Engineer: A phenylalanine on one strand of the target, a DUF600 domain-containing protein from Pseudomonadota, meets both CDR1 and CDR3 of a nanobody binder.

The target is: MTPEIEALYPEIGQELLNALPSDFRQAWATAELLDDVSGTEVFYQTQQNEYFHIYDGLDDLDDLIFNLREQFKSLKQDVWSTITVWLNEEGRFSIDFGYEDVSDLGTAGARRKDWIKKNIGEHAKINYE

The starting nanobody is: QVQLVESGGGLVQAGGTLKLSCAASGSISDILAMAWYRQAPGKQRELVASIFFNGKTVYADSVKGRFTISKDNAENTLYLRMNSLKPEDTAVYYCKANDVRGAESTEYWGQGTQVTVSS

This is the structural model for those sequences.
Amino acid sequence: MTPEIEALYPEIGQELLNALPSDFRQAWATAELLDDVSGTEVFYQTQQNEYFHIYDGLDDLDDLIFNLREQFKSLKQDVWSTITVWLNEEGRFSIDFGYEDVSDLGTAGARRKDWIKKNIGEHAKINYE
Amino acid sequence: QVQLVESGGGLVQAGGTLKLSCAASGSISDILAMAWYRQAPGKQRELVASIFFNGKTVYADSVKGRFTISKDNAENTLYLRMNSLKPEDTAVYYCKANDVRGAESTEYWGQGTQVTVSS
């Protein structure tokens, strides 16, 4: 990996942490990226096992994720279209990249619902802002 | 390569205080978080407290109000001040660091320090 990519991973983790309350148990940042369009949203679980959603105020995190993808494009590799960043109260951190087609904006809602079911769980009650 | 060395454990009477230290050394690029864990005989290792790069902290319910985690970034040293100790706090305490150099964090663990609280 290039030094530019390696420097972005901890910055992404840091910006996700900055969006979270002190009582978080775990959190996810997820985005779908198509050309110059991206949309980052955050979900987090509290110590009381409540789930919350954030999609405002994430410009810095969105910029980091967009830049990460631009770095991958410069390497002339197959470029991911989805990203899931996860971290928890123990300090564990991981990123999953996906390559699915996200160009059909009409199915974005279904993809988001499937993502929630896979990553958070179908029975989670999410408090949207 | 990161090495973590815990110290400050020992035998203490119930109601007493101990301060654990964890010195980090070696090649550290970007530590997202450090944490204390403990493991009592016959039990699973459990999180006691975490501290993140931005000063945010998380505590297990069983230690809230009694334990304080802190970090000295200049010395790369993690602390755990344990007040109002109880016999059920008896365990080996481990230091952990999460270093982020790639898409998955790398965990480094210390060898542990014994804390024994007598009634």

What surrounds that residue?

Analyst: That is target F93, on a strand beside the helix carrying Y9, Q14 and L17. The nanobody's CDR3 runs along the strand, while CDR2 reaches toward target F24 and E89. Numbering is sequential along each chain and follows no antibody scheme. All structures and outcomes here are computed predictions, not laboratory measurements.

Engineer: With the start as the baseline, the first trial is F52R/S105P, in CDR2 and CDR3. What happens?

Analyst: The pair is predicted to be very harmful, and the model cannot place the variant reliably. Binder F52 originally rests on target L17, F24, E89 and G91, and binder S105 hydrogen-bonds to the backbone of target F93. Arginine brings charge to a greasy patch and proline lacks a backbone NH, so either could be responsible.

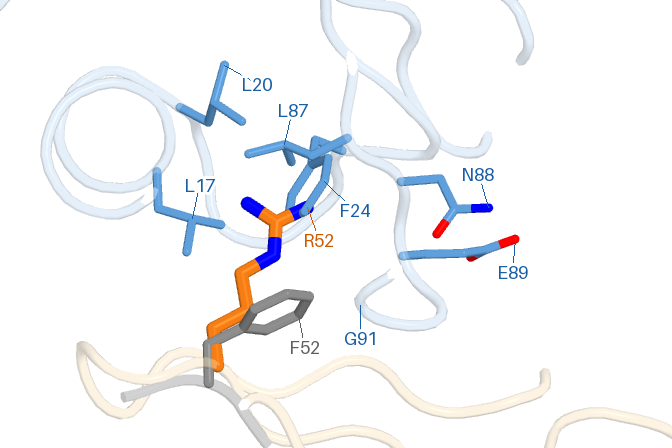
F52R overlaid on the earlier pose near target L17, F24 and E89, with the old side chain gray, the new one orange and target residues blue. In every panel, a dashed line is a polar contact in that particular model; the text counts only contacts that most of the models share.

Engineer: What about D30V/V58I, in CDR1 and CDR2?

Analyst: Predicted affinity is lower. Binder V30 settles against target P10, which the aspartate only grazes, and binder I58 reaches target F24 as well as E89. These added contacts do not explain the decline.

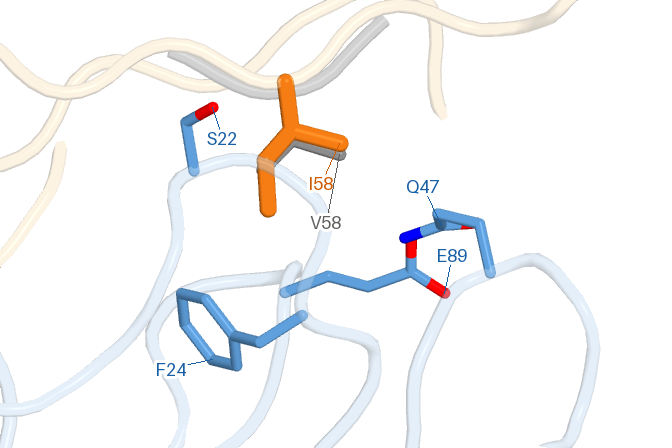
V58I beside target F24 and E89.

Engineer: And E104L/E107W, both in CDR3?

Analyst: That variant is far less likely to bind, by the model, and has no dependable pose. In the baseline, binder E104 touches target S94, and binder E107 forms a salt bridge with target R92. Trading that charge pair for a bulky ring may hurt, though the leucine could contribute.

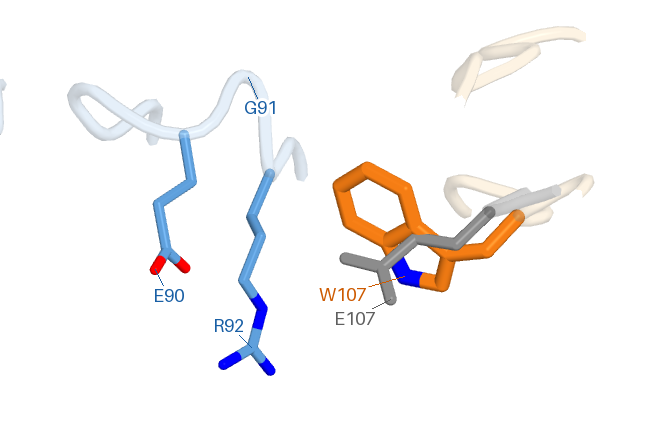
E107W near target E90, G91 and R92.

Engineer: How does L32R/F53V fare, in CDR1 and CDR2?

Analyst: It is predicted to weaken binding greatly. Binder L32 nestles among target G13, Q14, L17 and F93, while binder F53 covers target Q14 and L17. The arginine merely brushes target P10, and the valine hardly reaches target Q14. Binder N98 also loses its hydrogen bond to target G91. Uncovering the hydrophobic surface between helix and strand is the likely cost.

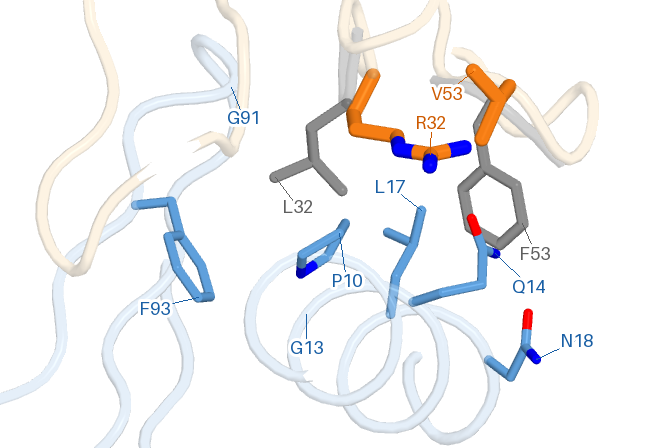
L32R/F53V with target P10, Q14, L17 and F93.

Engineer: What does V58I/A103P do, pairing the isoleucine with a CDR3 mutation?

Analyst: It is predicted to strengthen binding, and both mutations enter the baseline. Binder I58 again adds target F24. Binder P103 keeps alanine's contact with target Y9 and its backbone hydrogen bond with target I95, so proline may steady the loop in its bound shape. Since V58I also appears in a losing pair, its partner seems to matter, but neither mutation is tested alone.

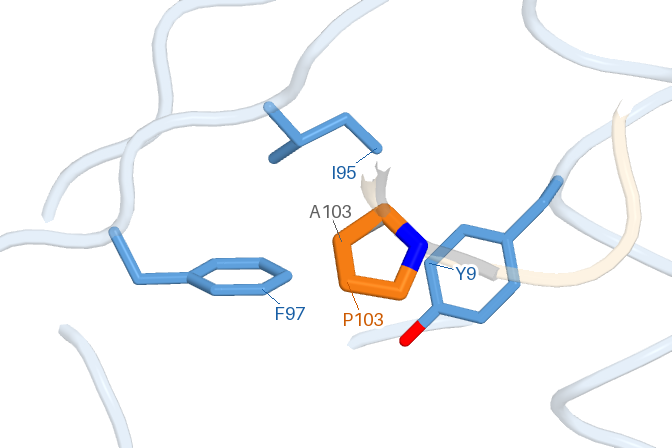
A103P beside target Y9, I95 and F97.

Engineer: From there, what about V100L/S105N in CDR3?

Analyst: Predicted affinity is much lower. Binder V100 touches target Y9, P10 and F93, but leucine lets go of Y9. Binder N105 keeps the backbone pairing with target F93 and adds contacts with G91 and R92, yet binder L32 loses target G13, Q14 and L17. The larger side chains may lever the nanobody off the helix.

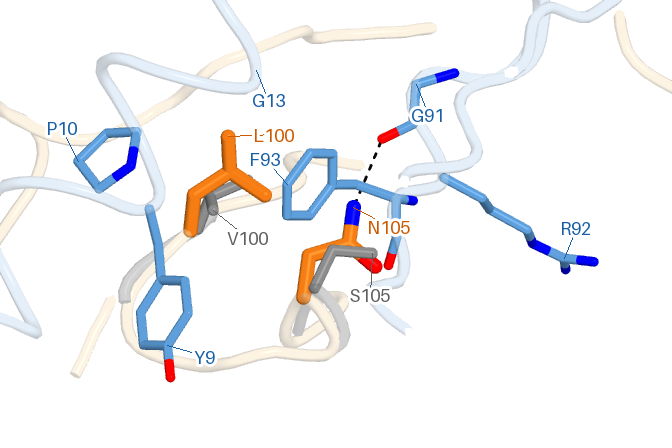
V100L/S105N with target Y9, P10, R92 and F93.

Engineer: How does the model treat F52Y/G102D, in CDR2 and CDR3?

Analyst: It predicts that they are very harmful. Binder Y52 gains a hydrogen bond to the backbone of target E89, but binder S50 and framework L47 lose hold of that residue, and binder I58 leaves target F24. Binder D102 also puts a negative charge near target E6, where glycine has none. Both crowding and repulsion are plausible.

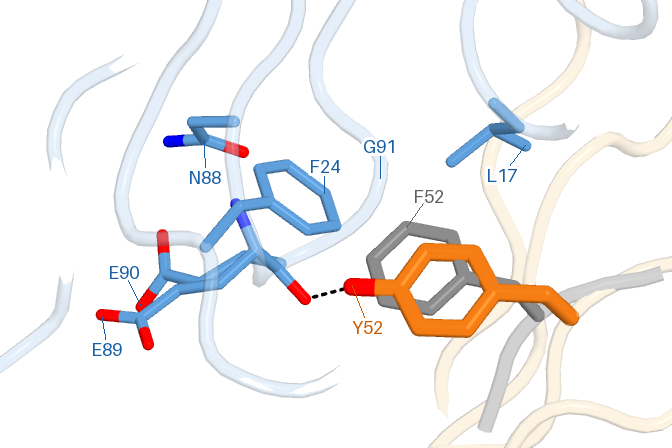
F52Y among target L17, F24, E89 and G91.

Engineer: And the same tyrosine in F52Y/E107G?

Analyst: This is predicted to weaken binding sharply. Binder Y52 again bonds to target E89 and gives up G91, while glycine cannot keep the salt bridge to target R92. The hydrogen bond from binder N98 shifts from target G91 to E90, and binder K96 loses its own to that glutamate. The grip on this turn appears disturbed.

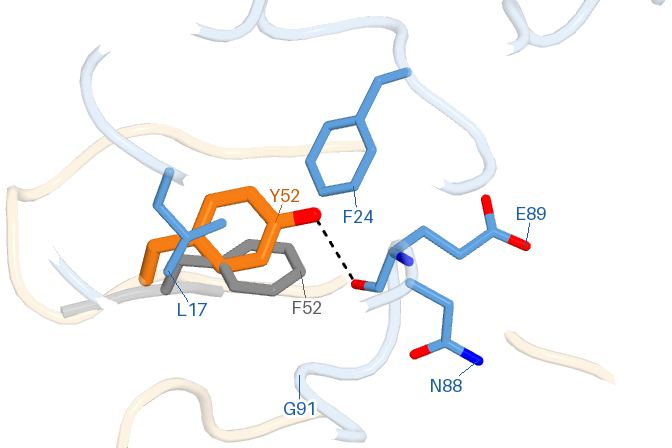
F52Y near target L17, F24, N88 and E89.

Engineer: What comes of L32Y/G102T, in CDR1 and CDR3?

Analyst: The variant is less likely to bind, by the model. Binder Y32 retains target G13, L17 and F93 but exchanges Q14 for G91, and binder F53 slips off target L17. Binder T102, like the glycine, only skims target Y9 and F93. The ring may be too bulky for leucine's space.

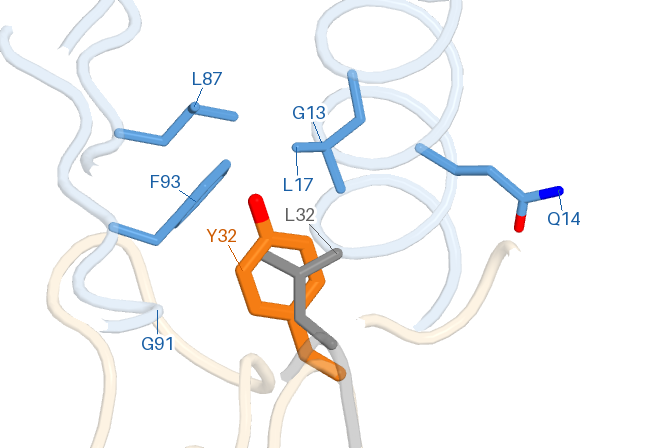
L32Y with target G13, L17, G91 and F93.

Engineer: How about D30N/K56I, in CDR1 and CDR2?

Analyst: Predicted affinity is higher, so both join the baseline. Binder K56 hydrogen-bonds to the backbone of target L20 and touches P21 and S22. Isoleucine instead lies against target S22 and F24, plausibly extending the hydrophobic cover. Binder N30 gains target P10, but so does valine in the losing D30V/V58I trial, so that contact alone guarantees nothing.

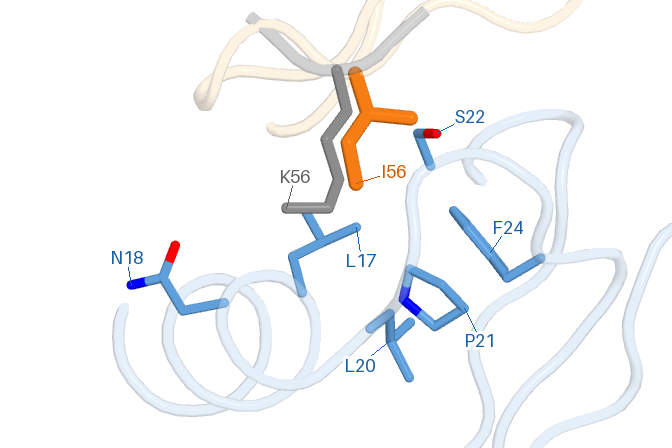
K56I beside target L20, P21, S22 and F24.

Engineer: What happens with F52L/F53A, both in CDR2?

Analyst: These mutations are predicted to be harmful. Binder L52 holds target L17 and F24 but not E89 or G91, and binder A53 scarcely reaches the helix. Binder N54 loses its hydrogen bond to target N18, and binder I58 loses target F24. The smaller side chains probably underfill the site.

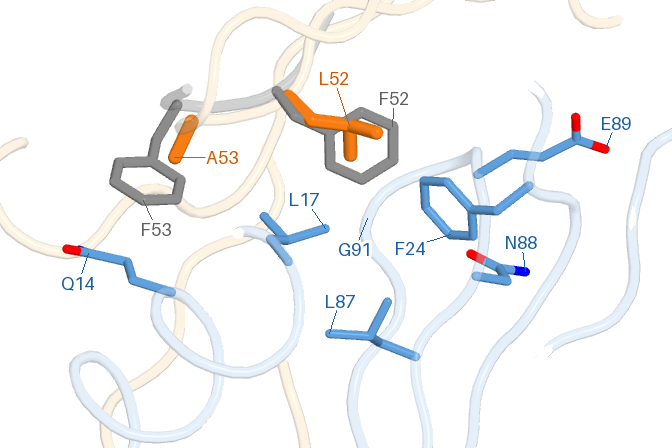
F52L/F53A with target Q14, L17, F24 and E89.

Engineer: And F53S/R101Q, in CDR2 and CDR3?

Analyst: They are predicted to be harmless but bring no gain, so the baseline stays. Binder S53 replaces the ring's packing on target Q14 and L17 with a hydrogen bond to Q14, which may compensate, although binder L32 loses target G13 and Q14. Binder position 101 only grazes target E6 and Y9 either way.

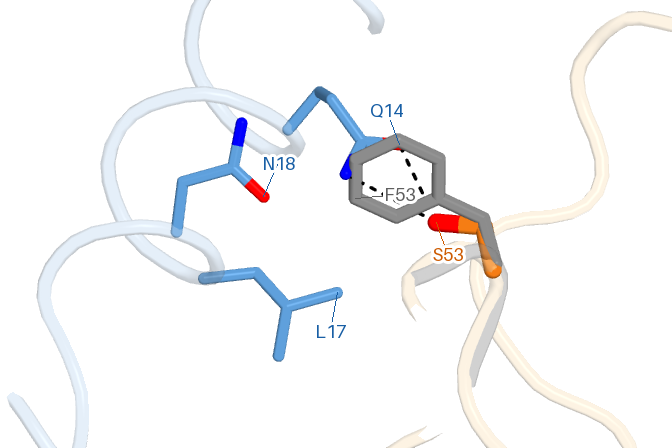
F53S near target Q14, L17 and N18.

Engineer: What about F52Y/I58V, which restores the original CDR2 valine?

Analyst: Predicted affinity is lower. Binder Y52 keeps phenylalanine's contacts and adds hydrogen bonds to the backbone of target N88, E89 and G91, while binder V58 falls short of target F24. That loss may matter. Still, tyrosine loses with three different partners, suggesting that its bonds do not repay the cost of burying a hydroxyl.

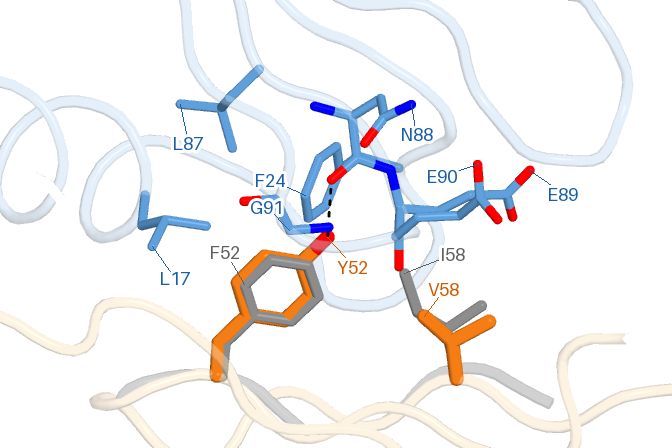
F52Y/I58V with target F24, N88, E89 and G91.

Engineer: How does N98H/E107Q do, in CDR3?

Analyst: By the model, it is far less likely to bind. Binder H98 spreads beyond asparagine's partner, target G91, onto E90 and R92, while binder K96 loses its bond to target E90. Neutral Q107 on the binder gives up the salt bridge with target R92. Histidine's bulk, the missing charge or both could be at fault.

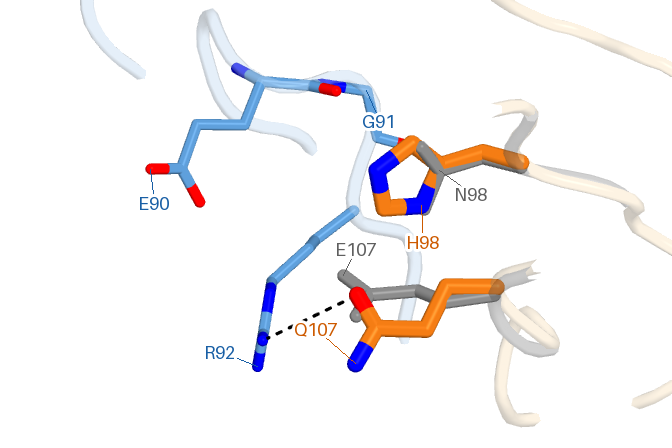
N98H/E107Q beside target E90, G91 and R92.

Engineer: And I58H/N98S, in CDR2 and CDR3?

Analyst: Predicted affinity is about unchanged, and the baseline stands. Binder S98 preserves asparagine's packing and hydrogen bond with target G91, and binder H58 keeps target E89 but not F24. The salt bridge from binder E107 to target R92 also disappears, so that bridge alone seems unlikely to explain the earlier large losses.

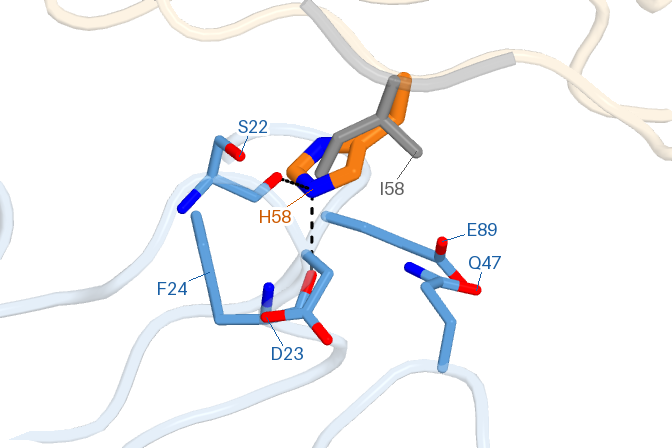
I58H near target S22, F24 and E89.

Engineer: Which design is best overall?

Analyst: The one carrying D30N/K56I/V58I/A103P, with higher predicted affinity than the start and a confidently modelled interface.

Its sequence is: QVQLVESGGGLVQAGGTLKLSCAASGSISNILAMAWYRQAPGKQRELVASIFFNGITIYADSVKGRFTISKDNAENTLYLRMNSLKPEDTAVYYCKANDVRGPESTEYWGQGTQVTVSS

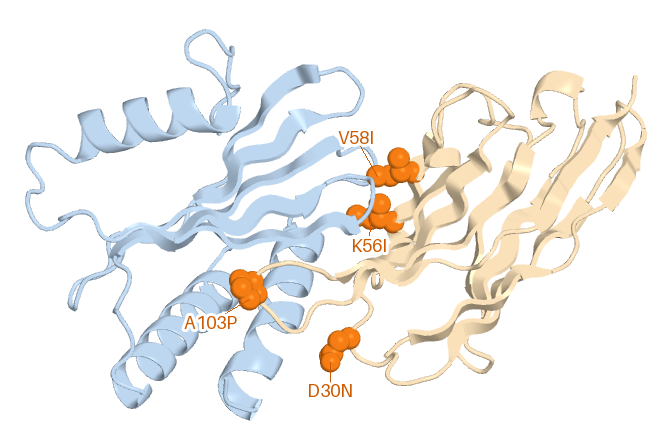
The final complex, with the target pale blue, the binder pale orange and the D30N/K56I/V58I/A103P side chains as orange spheres.

Engineer: So what does this target want from a binder?

Analyst: The predictions favor closely fitted hydrophobic cover: leucine at binder 32 between target L17 and F93, phenylalanine at binder 52 over target L17 and F24, and isoleucines at binder 56 and 58 around that same patch. Along the target strand, they favor backbone pairing from binder P103 and S105, with compact V100 nearby and a small hydrogen-bonding residue at 98. Glutamate at binder 107 looks worth keeping, since every variant replacing it fares much worse. Binder positions 53, 58 and 101 appear to tolerate some polar substitutions.

They disfavor arginine or tyrosine at binder 32 and 52, larger residues at 98, 100 and 105, proline at 105, and negative charge near target E6. Extra contacts often accompany a decline when existing ones are displaced. Because every trial changes two residues, each single-position preference remains an inference.